The surface covered by the binder on ribosomal protein L7Ae/L30e/S12e/Gadd45 from Peptococcaceae was largely helical. It joined the target's N-terminal stretch to a helical segment near its C-terminus, presenting leucine and phenylalanine side chains alongside an arginine and an aspartate. The starting design, a minibinder of 91 residues, met this surface with its first and third helices.

Target sequence: MLQPMYQLLGLACRAGKLVSGDLAVKDAVAGGKGKLLLIAGDCSERTSNNFKQLALKYKIPLLECSTKADLGGSIGKTPRSVAVVIGDDFAQGVLKAAENGGVSVVKL

Starting binder sequence: SSLLARLLSIYILLQQAIEEGNKEKAPRLQREFRRALDEFAESVSRRRKKGKGKKKKSKKRSRREEDEEEFLERLVEELRRELERLERELQ

A model of the two together, with the target as the first chain:
């Protein structure tokens, strides 16, 4: 069950420690701010591969969420394929909540 | 190792206890969350007072330092609102 993870993502977003959307995420990661990438499990294979490559390049852990609707809904937005957590403390919290919900970092 | 990390850990446990319907753990974790939030808020307040002293005695603080203080203050506000929502939910 991933409810705590999604609640924490919402809090991170309200605190200004999460961005979503392809361009915003790429910019944050390239700018050295990305601490944890999230992709939706129902995003296209092209999107999934693009962000897995981005995570590998910048050595950022990556989690696969349930769906675009769940990811977008957690942060009060329309369906989202991708997000990145900017703050270290929030990233560690999200990783812990995901692990407790039975989701591990994607092996790249 | 930070006050924020501890606060977020308690938040996660609280959310899990609520989801499980654990009527013993959830109230205890809510009280722990409130105490941790007060401690975090106090640390943010001390940081702000220290920054104001720098402004009076030395050169203008950087834009990055002012932005970080603003984010921390907003975070305290968001966490207070979250606690209020959880208190209503746990009645």
């Amino acid at each position: 069950m991933l409810q705590p993870m999604y609640q924490l993502l919402g809090l991170a977003c309200r605190a200004g420690k999460l961005v979503s959307g392809d361009l915003a995420v790429k910019d944050a990661v390239a700018g050295g701010k990305g601490k944890l990438l999230l992709i939706a499990g129902d995003c296209s294979e092209r999107t999934s591969n693009n962000f897995k490559q981005l995570a590998l390049k910048y050595k950022i852990p990556l989690l696969e969420c349930s769906t675009k609707a769940d990811l977008g809904g957690s942060i009060g937005k329309t369906p989202r394929s991708v997000a990145v957590v900017i703050g270290d403390d929030f990233a560690q919290g999200v990783l812990k909540a995901a692990e407790n919900g039975g989701v591990s970092v994607v092996k790249l | 190792s930070s006050l924020l990390a501890r606060l977020l850990s308690i938040y996660i446990l609280l959310q899990q206890a609520i989801e499980e319907g654990n009527k013993e753990k959830a109230p205890r974790l809510q009280r722990e969350f409130r105490r941790a939030l007060d401690e975090f808020a106090e640390s943010v307040s001390r940081r702000r007072k220290k920054g104001k002293g720098k402004k009076k005695k030395s050169k203008k603080r950087s834009r990055r330092e002012e932005d970080e203080e603003e984010f921390l203050e907003r975070l305290v506000e968001e966490l207070r609102r979250e606690l209020e929502r959880l208190e209503r939910e746990l009645q």

All structures and outcomes described here were model predictions, untested by experiment. Each candidate was made from the best design so far, called the working design, and compared with it. Replacements always refer to the binder.

## Candidate 1

The Ser2Thr/Glu89Arg variant was predicted to bind more strongly than the starting design. Binder Ser2 had grazed target Asp89, whereas threonine made no lasting contact, and binder position 89 engaged the target neither before nor after. The contacts did not explain the gain, but both replacements were carried forward.

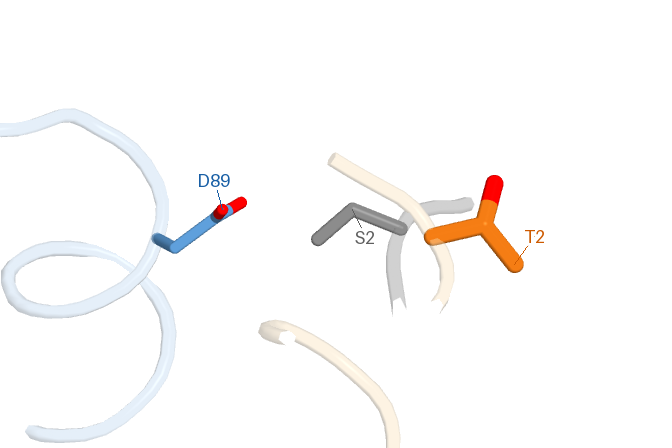
Ser2Thr near target Asp89, with the old side chain in gray, the new one in orange and the target in blue. Here and below, any dashes link polar atoms that lie close in one sampled model; the text follows the consensus of the predictions, so the two can differ.

## Candidate 2

Ile12Thr/Leu75Phe gave a large loss in predicted affinity. Binder Ile12 had rested against target Leu8, Gly93 and Ala97, of which the smaller, polar threonine kept only Ala97. Binder Phe75 added target Leu11 and Ala15 to the existing contact with Phe90. Either lost nonpolar packing or an awkwardly bulky ring could have been responsible.

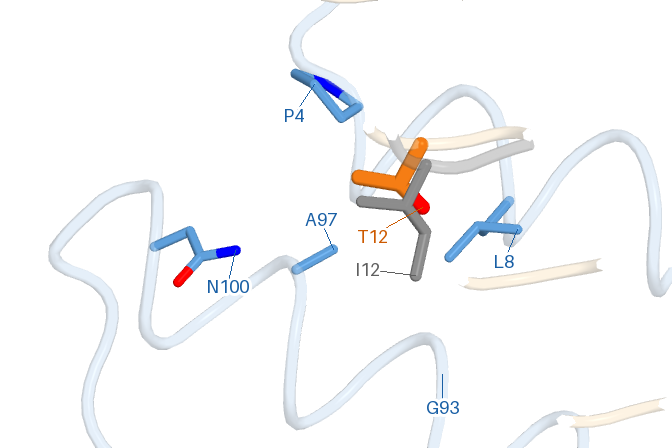
Ile12Thr with target Leu8, Gly93 and Ala97.

## Candidate 3

Leu4Lys/Gln16Thr/Leu79Ile was classed as sharply lowering predicted affinity. The original side chains had contacted target Asp89, Pro4 and Leu11, respectively, but the variant could not be placed reliably. A lysine beside an aspartate might have seemed attractive, yet this combination offered no evidence of a useful charge pair.

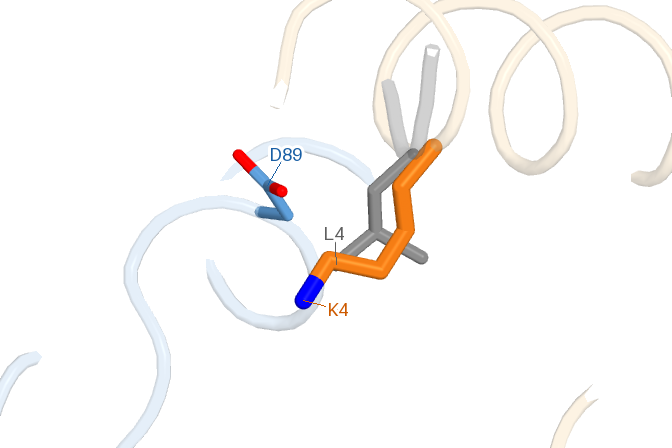
Leu4Lys beside target Asp89.

## Candidate 4

When Ser1His/Glu82Lys was examined, modelled binding was greatly diminished. Binder Ser1 had made a backbone hydrogen bond to target Asp89, while binder Glu82 lay against target Leu11 and formed a salt bridge with target Arg14. No dependable binding mode remained. Repulsion between lysine and arginine was a plausible cause, although the histidine could have contributed.

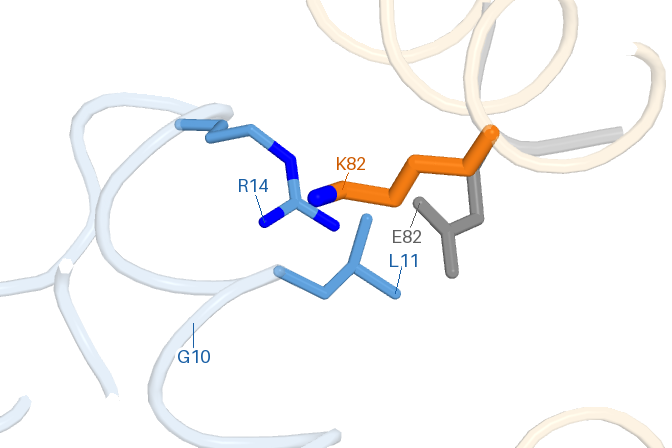
Glu82Lys laid onto the earlier design's pose, with target Gly10, Leu11 and Arg14.

## Candidate 5

With Leu8Met/Glu78Gln/Glu82Arg in place, the binder was predicted to fall far short of the working design. Binder Leu8 had covered target Asp89 and Phe90, and both glutamates had paired with target Arg14. The new arrangement was uncertain, but removing both acids and adding a positive charge probably made the third helix a poor partner for that arginine.

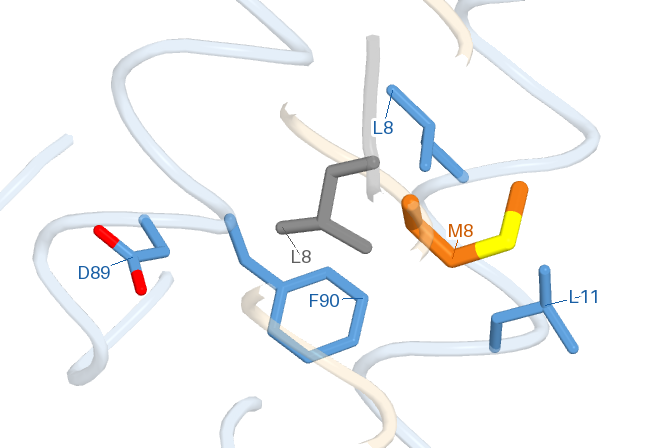
Leu8Met among target Leu8, Leu11, Asp89 and Phe90.

## Candidate 6

The modelled interaction of Gln15Ala/Glu19Asp lost much of the working design's strength. Binder Ala15 only brushed target Pro4 and Gln7, where glutamine had packed, and binder Asp19 kept target Met1 but lost Gln3. Both side chains were shorter, suggesting that reach mattered along the target's N-terminal stretch.

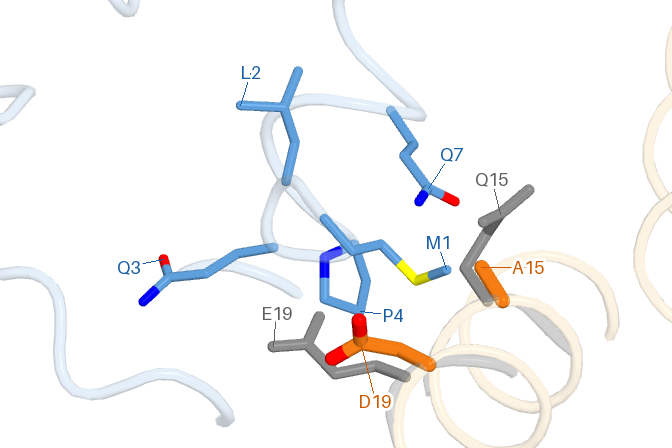
Gln15Ala/Glu19Asp with target Met1, Gln3, Pro4 and Gln7.

## Candidate 7

For Ile12Met/Glu78Met, the prediction was a severe loss of affinity. The replacements put a flexible chain in place of the branched one facing target Leu8, Gly93 and Ala97, and removed an acidic partner of target Arg14. Either might have been costly, and the complex was too uncertain for new contacts to be assigned.

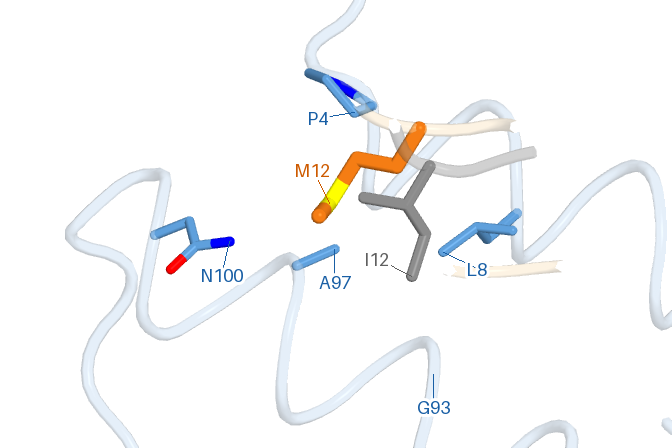
Ile12Met facing target Leu8, Gly93 and Ala97.

## Candidate 8

Glu19Tyr/Glu66Arg was classed as enhancing predicted affinity. Binder Tyr19 retained the glutamate's contacts with target Met1 and Gln3 and added Leu2 and Pro4, as suited a broad ring lying along a largely nonpolar segment. Binder position 66 made no stable contact in either form, so tyrosine was the likelier contributor, although it was not tested alone. Both replacements entered the working design.

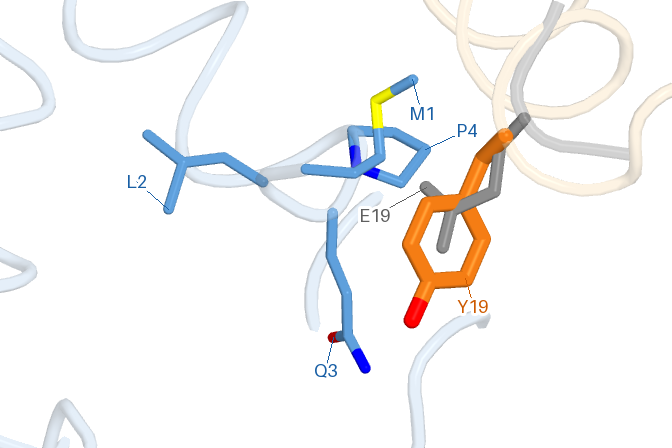
Glu19Tyr alongside target Met1, Leu2, Gln3 and Pro4.

## Candidate 9

Tyr11Glu/Glu82Asp was examined next, and computed binding fell steeply. Binder Tyr11 had covered target Leu8 and Leu11, a hydrophobic patch poorly suited to a carboxylate. Aspartate preserved the charge facing target Arg14 but shortened its reach. The variant had no reliable placement, and the two effects could not be separated.

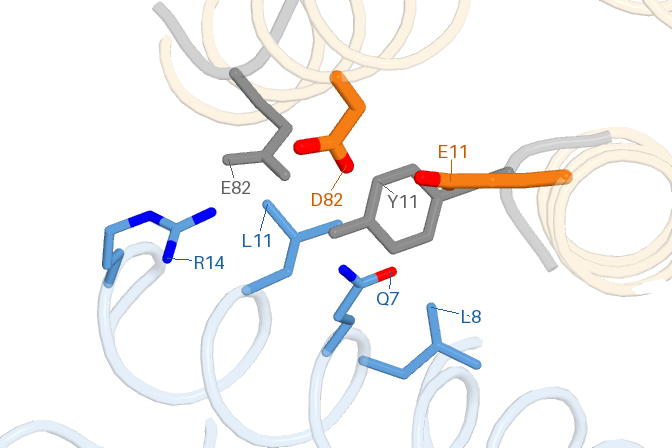
Tyr11Glu/Glu82Asp with target Gln7, Leu8, Leu11 and Arg14.

## Candidate 10

Carrying Phe71Gly/Leu79Ile, the binder was predicted to outbind the working design. Glycine gave up the phenylalanine's contact with target Lys17, and isoleucine only skimmed target Leu11, against which leucine had packed. Binder Glu78 gained contact with target Ala15 but lost its salt bridge to Arg14. These changes, mostly losses, did not account for the improvement. Both replacements were retained.

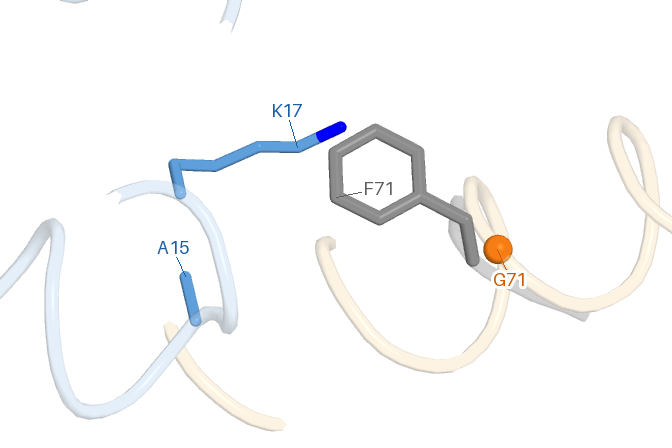
Phe71Gly near target Ala15 and Lys17.

## Candidate 11

The predicted interaction of Ser1Met/Ile12Val kept roughly the strength of the working design. Methionine lost the serine's marginal contact with target Asp89, and valine held target Ala97 while releasing Leu8 and Gly93. A smaller nonpolar residue thus seemed tolerable at binder position 12, but the candidate was not adopted.

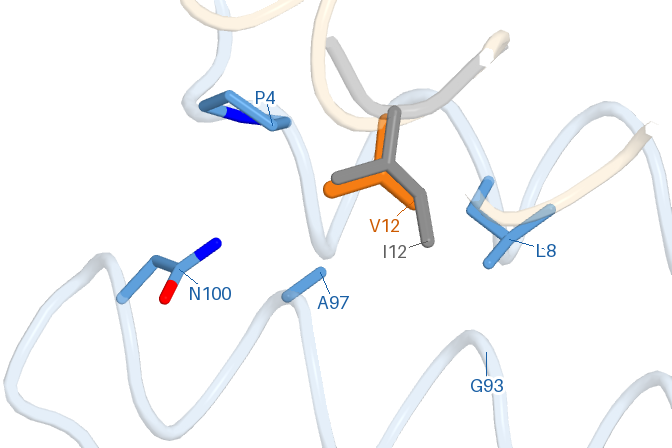
Ile12Val with target Leu8, Gly93 and Ala97.

## Candidate 12

The prediction for Leu4Asn/Ile18Leu/Lys25Ala pointed to a large loss in affinity. Packing dwindled to a light touch both between binder position 4 and target Asp89 and between binder position 18 and target Met1. Binder position 25 stayed out of the interface. A new hydrogen bond from binder Tyr11 to the backbone of target Gln7 apparently did not offset the looser fit.

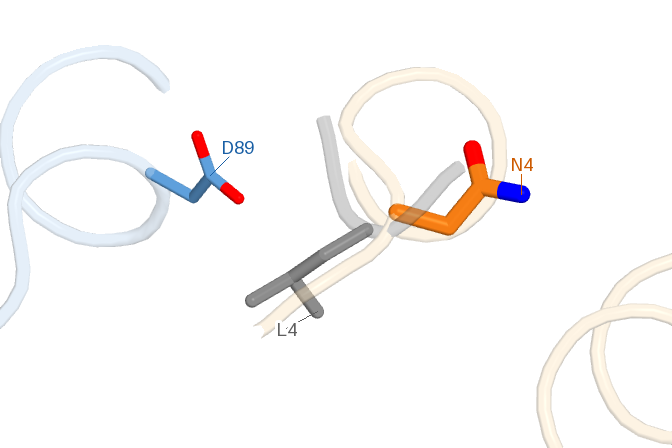
Leu4Asn beside target Asp89.

## Candidate 13

Leu4Ala/Leu75Ile/Glu82Val was predicted to be strongly affinity-lowering. Alanine shortened the side chain at target Asp89, isoleucine altered the branching at target Phe90, and valine could not form the salt bridge to target Arg14. No trustworthy complex emerged, so the missing charge remained only one of several possible causes.

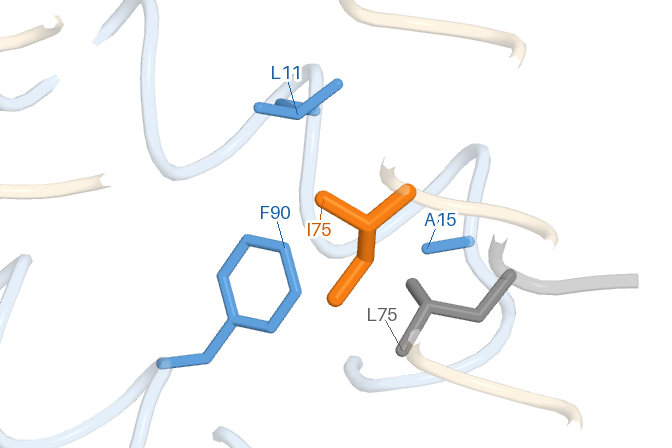
Leu75Ile with target Leu11, Ala15 and Phe90.

## Candidate 14

On examination, Ile18Leu/Glu82Asp diminished modelled binding. Binder Leu18 scarcely reached target Met1, and binder Asp82 kept the salt bridge to target Arg14 but lost Leu11. Binder Ile79 now packed against that leucine, while binder Glu78 exchanged its contact with target Ala15 for a renewed bridge to Arg14. Charge pairing alone therefore seemed insufficient, and glutamate's extra methylene may have mattered.

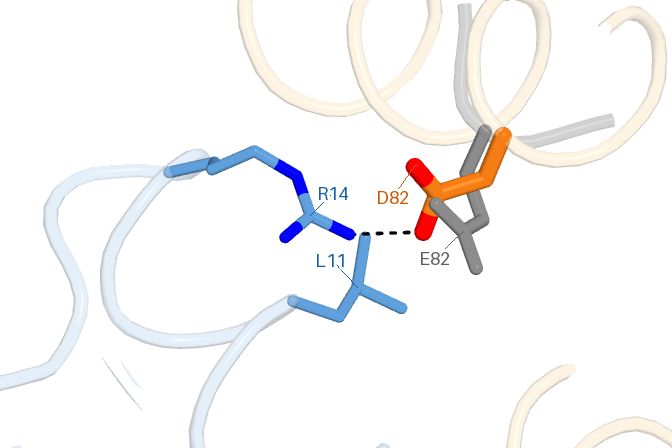
Glu82Asp with target Leu11 and Arg14.

## Candidate 15

With Ile12Val/Ser45Glu/Leu75Ser in place, the binder was expected to bind more tightly than the working design. Valine again kept only target Ala97, and binder position 45 remained without stable contacts. Serine traded packing on target Phe90 for glancing contacts with it, Ala15 and Lys17.

Elsewhere, binder Leu4 reached target Phe90, binder Ala5 met target Asp89, and binder Arg74 formed a hydrogen bond to the backbone of target Arg14. The smaller side chains may have let the helices settle differently against the surface. All three replacements were carried forward.

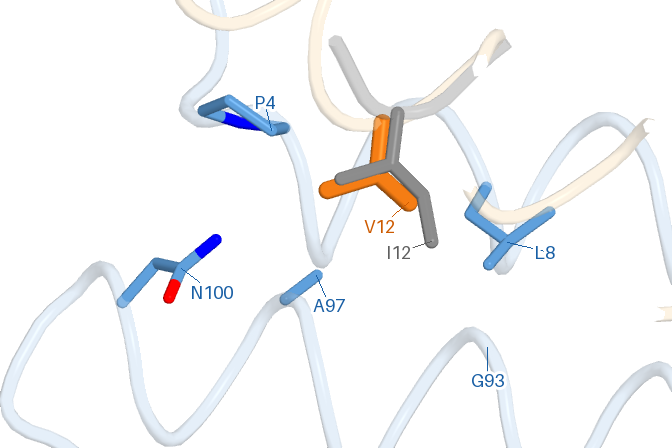
Ile12Val among target Pro4, Leu8, Gly93, Ala97 and Asn100.

## Candidate 16

The computed interaction of Leu4Asn/Gln15Leu was far weaker than that of the working design. Asparagine gained a hydrogen bond to target Asp89 but lost Phe90, while leucine kept target Pro4 and exchanged Gln7 for Met1. Binder Val12 added target Gly93 and Lys96, and binder Glu78 regained its bridge to target Arg14. Lost hydrophobic packing on the phenylalanine may have outweighed these additions.

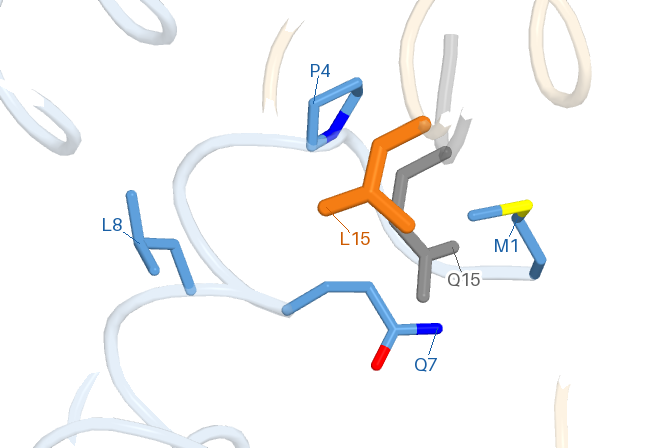
Gln15Leu with target Met1, Pro4, Gln7 and Leu8.

## Candidate 17

Gln15Leu/Ile18Leu made no real difference to predicted affinity and was not adopted. Binder Leu15 preserved the contacts with target Pro4 and Gln7, binder Leu18 kept target Met1, and binder Val12 gained target Gly93. Tolerance of this pair implicated Leu4Asn in candidates 12 and 16, and Glu82Asp in candidate 14, although the surrounding sequences differed.

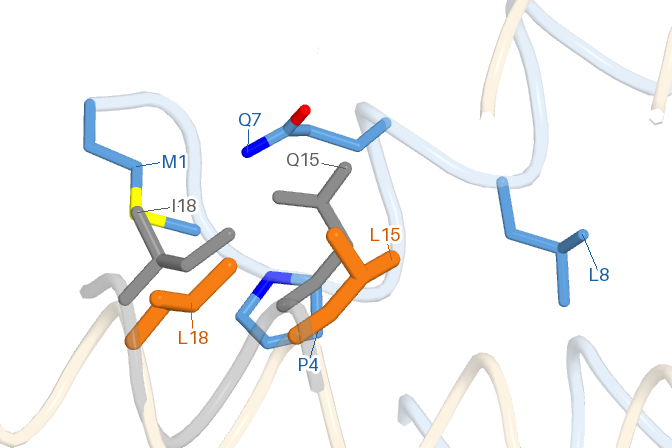
Gln15Leu/Ile18Leu with target Met1, Pro4, Gln7 and Leu8.

## Candidate 18

Arg74Lys/Glu82Asp was classed as greatly lowering predicted affinity. Lysine stayed against target Ala15 but lost the hydrogen bond to the backbone of target Arg14. Aspartate retained both target Leu11 and the salt bridge, while binder Ile18 lost target Met1. Arginine's longer reach may have been important, but the shortened acid could also have strained the fit.

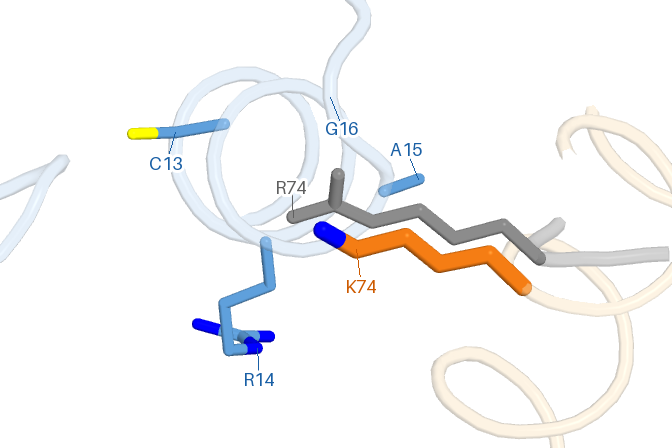
Arg74Lys with target Cys13, Arg14, Ala15 and Gly16.

## The resulting design and the target's preferences

Candidate 15 was the best design overall, with a confidently modelled interface and far better predicted binding than the start. It carried Ser2Thr/Ile12Val/Glu19Tyr/Ser45Glu/Glu66Arg/Phe71Gly/Leu75Ser/Leu79Ile/Glu89Arg.

Final binder sequence: STLLARLLSIYVLLQQAIYEGNKEKAPRLQREFRRALDEFAESVERRRKKGKGKKKKSKKRSRRERDEEEGLERSVEEIRRELERLERRLQ

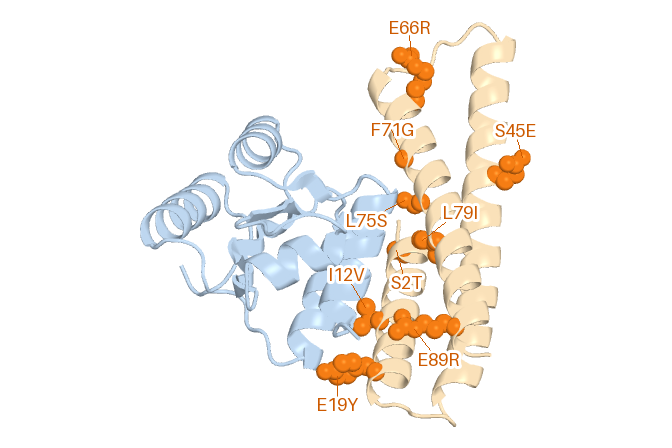
The final complex, with the target in pale blue, the binder in pale orange and side chains that differ from the start as orange spheres.

On the binder's first helix, the predictions favored a largely nonpolar face: leucines at positions 4 and 8 against target Asp89 and Phe90, Tyr11 over target Leu8 and Leu11, and Tyr19 along target Met1 to Pro4. Binder position 12 accepted valine or isoleucine against target Ala97. Glutamine or leucine at binder position 15 reached target Pro4 and Gln7, and isoleucine or leucine at 18 covered target Met1.

On the third helix, they favored side chains arranged around target Arg14, with binder Glu82 supplying the salt bridge, Glu78 packing alongside and Arg74 bonding to the backbone. Binder Ile79 and Glu82 also covered target Leu11, whereas positions 71 and 75 could be small.

The disfavored combinations included those that shortened, neutralized or reversed the acid at binder position 82, removed the acid at 78, put a polar or small residue at 4, or placed a charge at 11. Because replacements always came in groups, each of these preferences remained an inference about the predictions.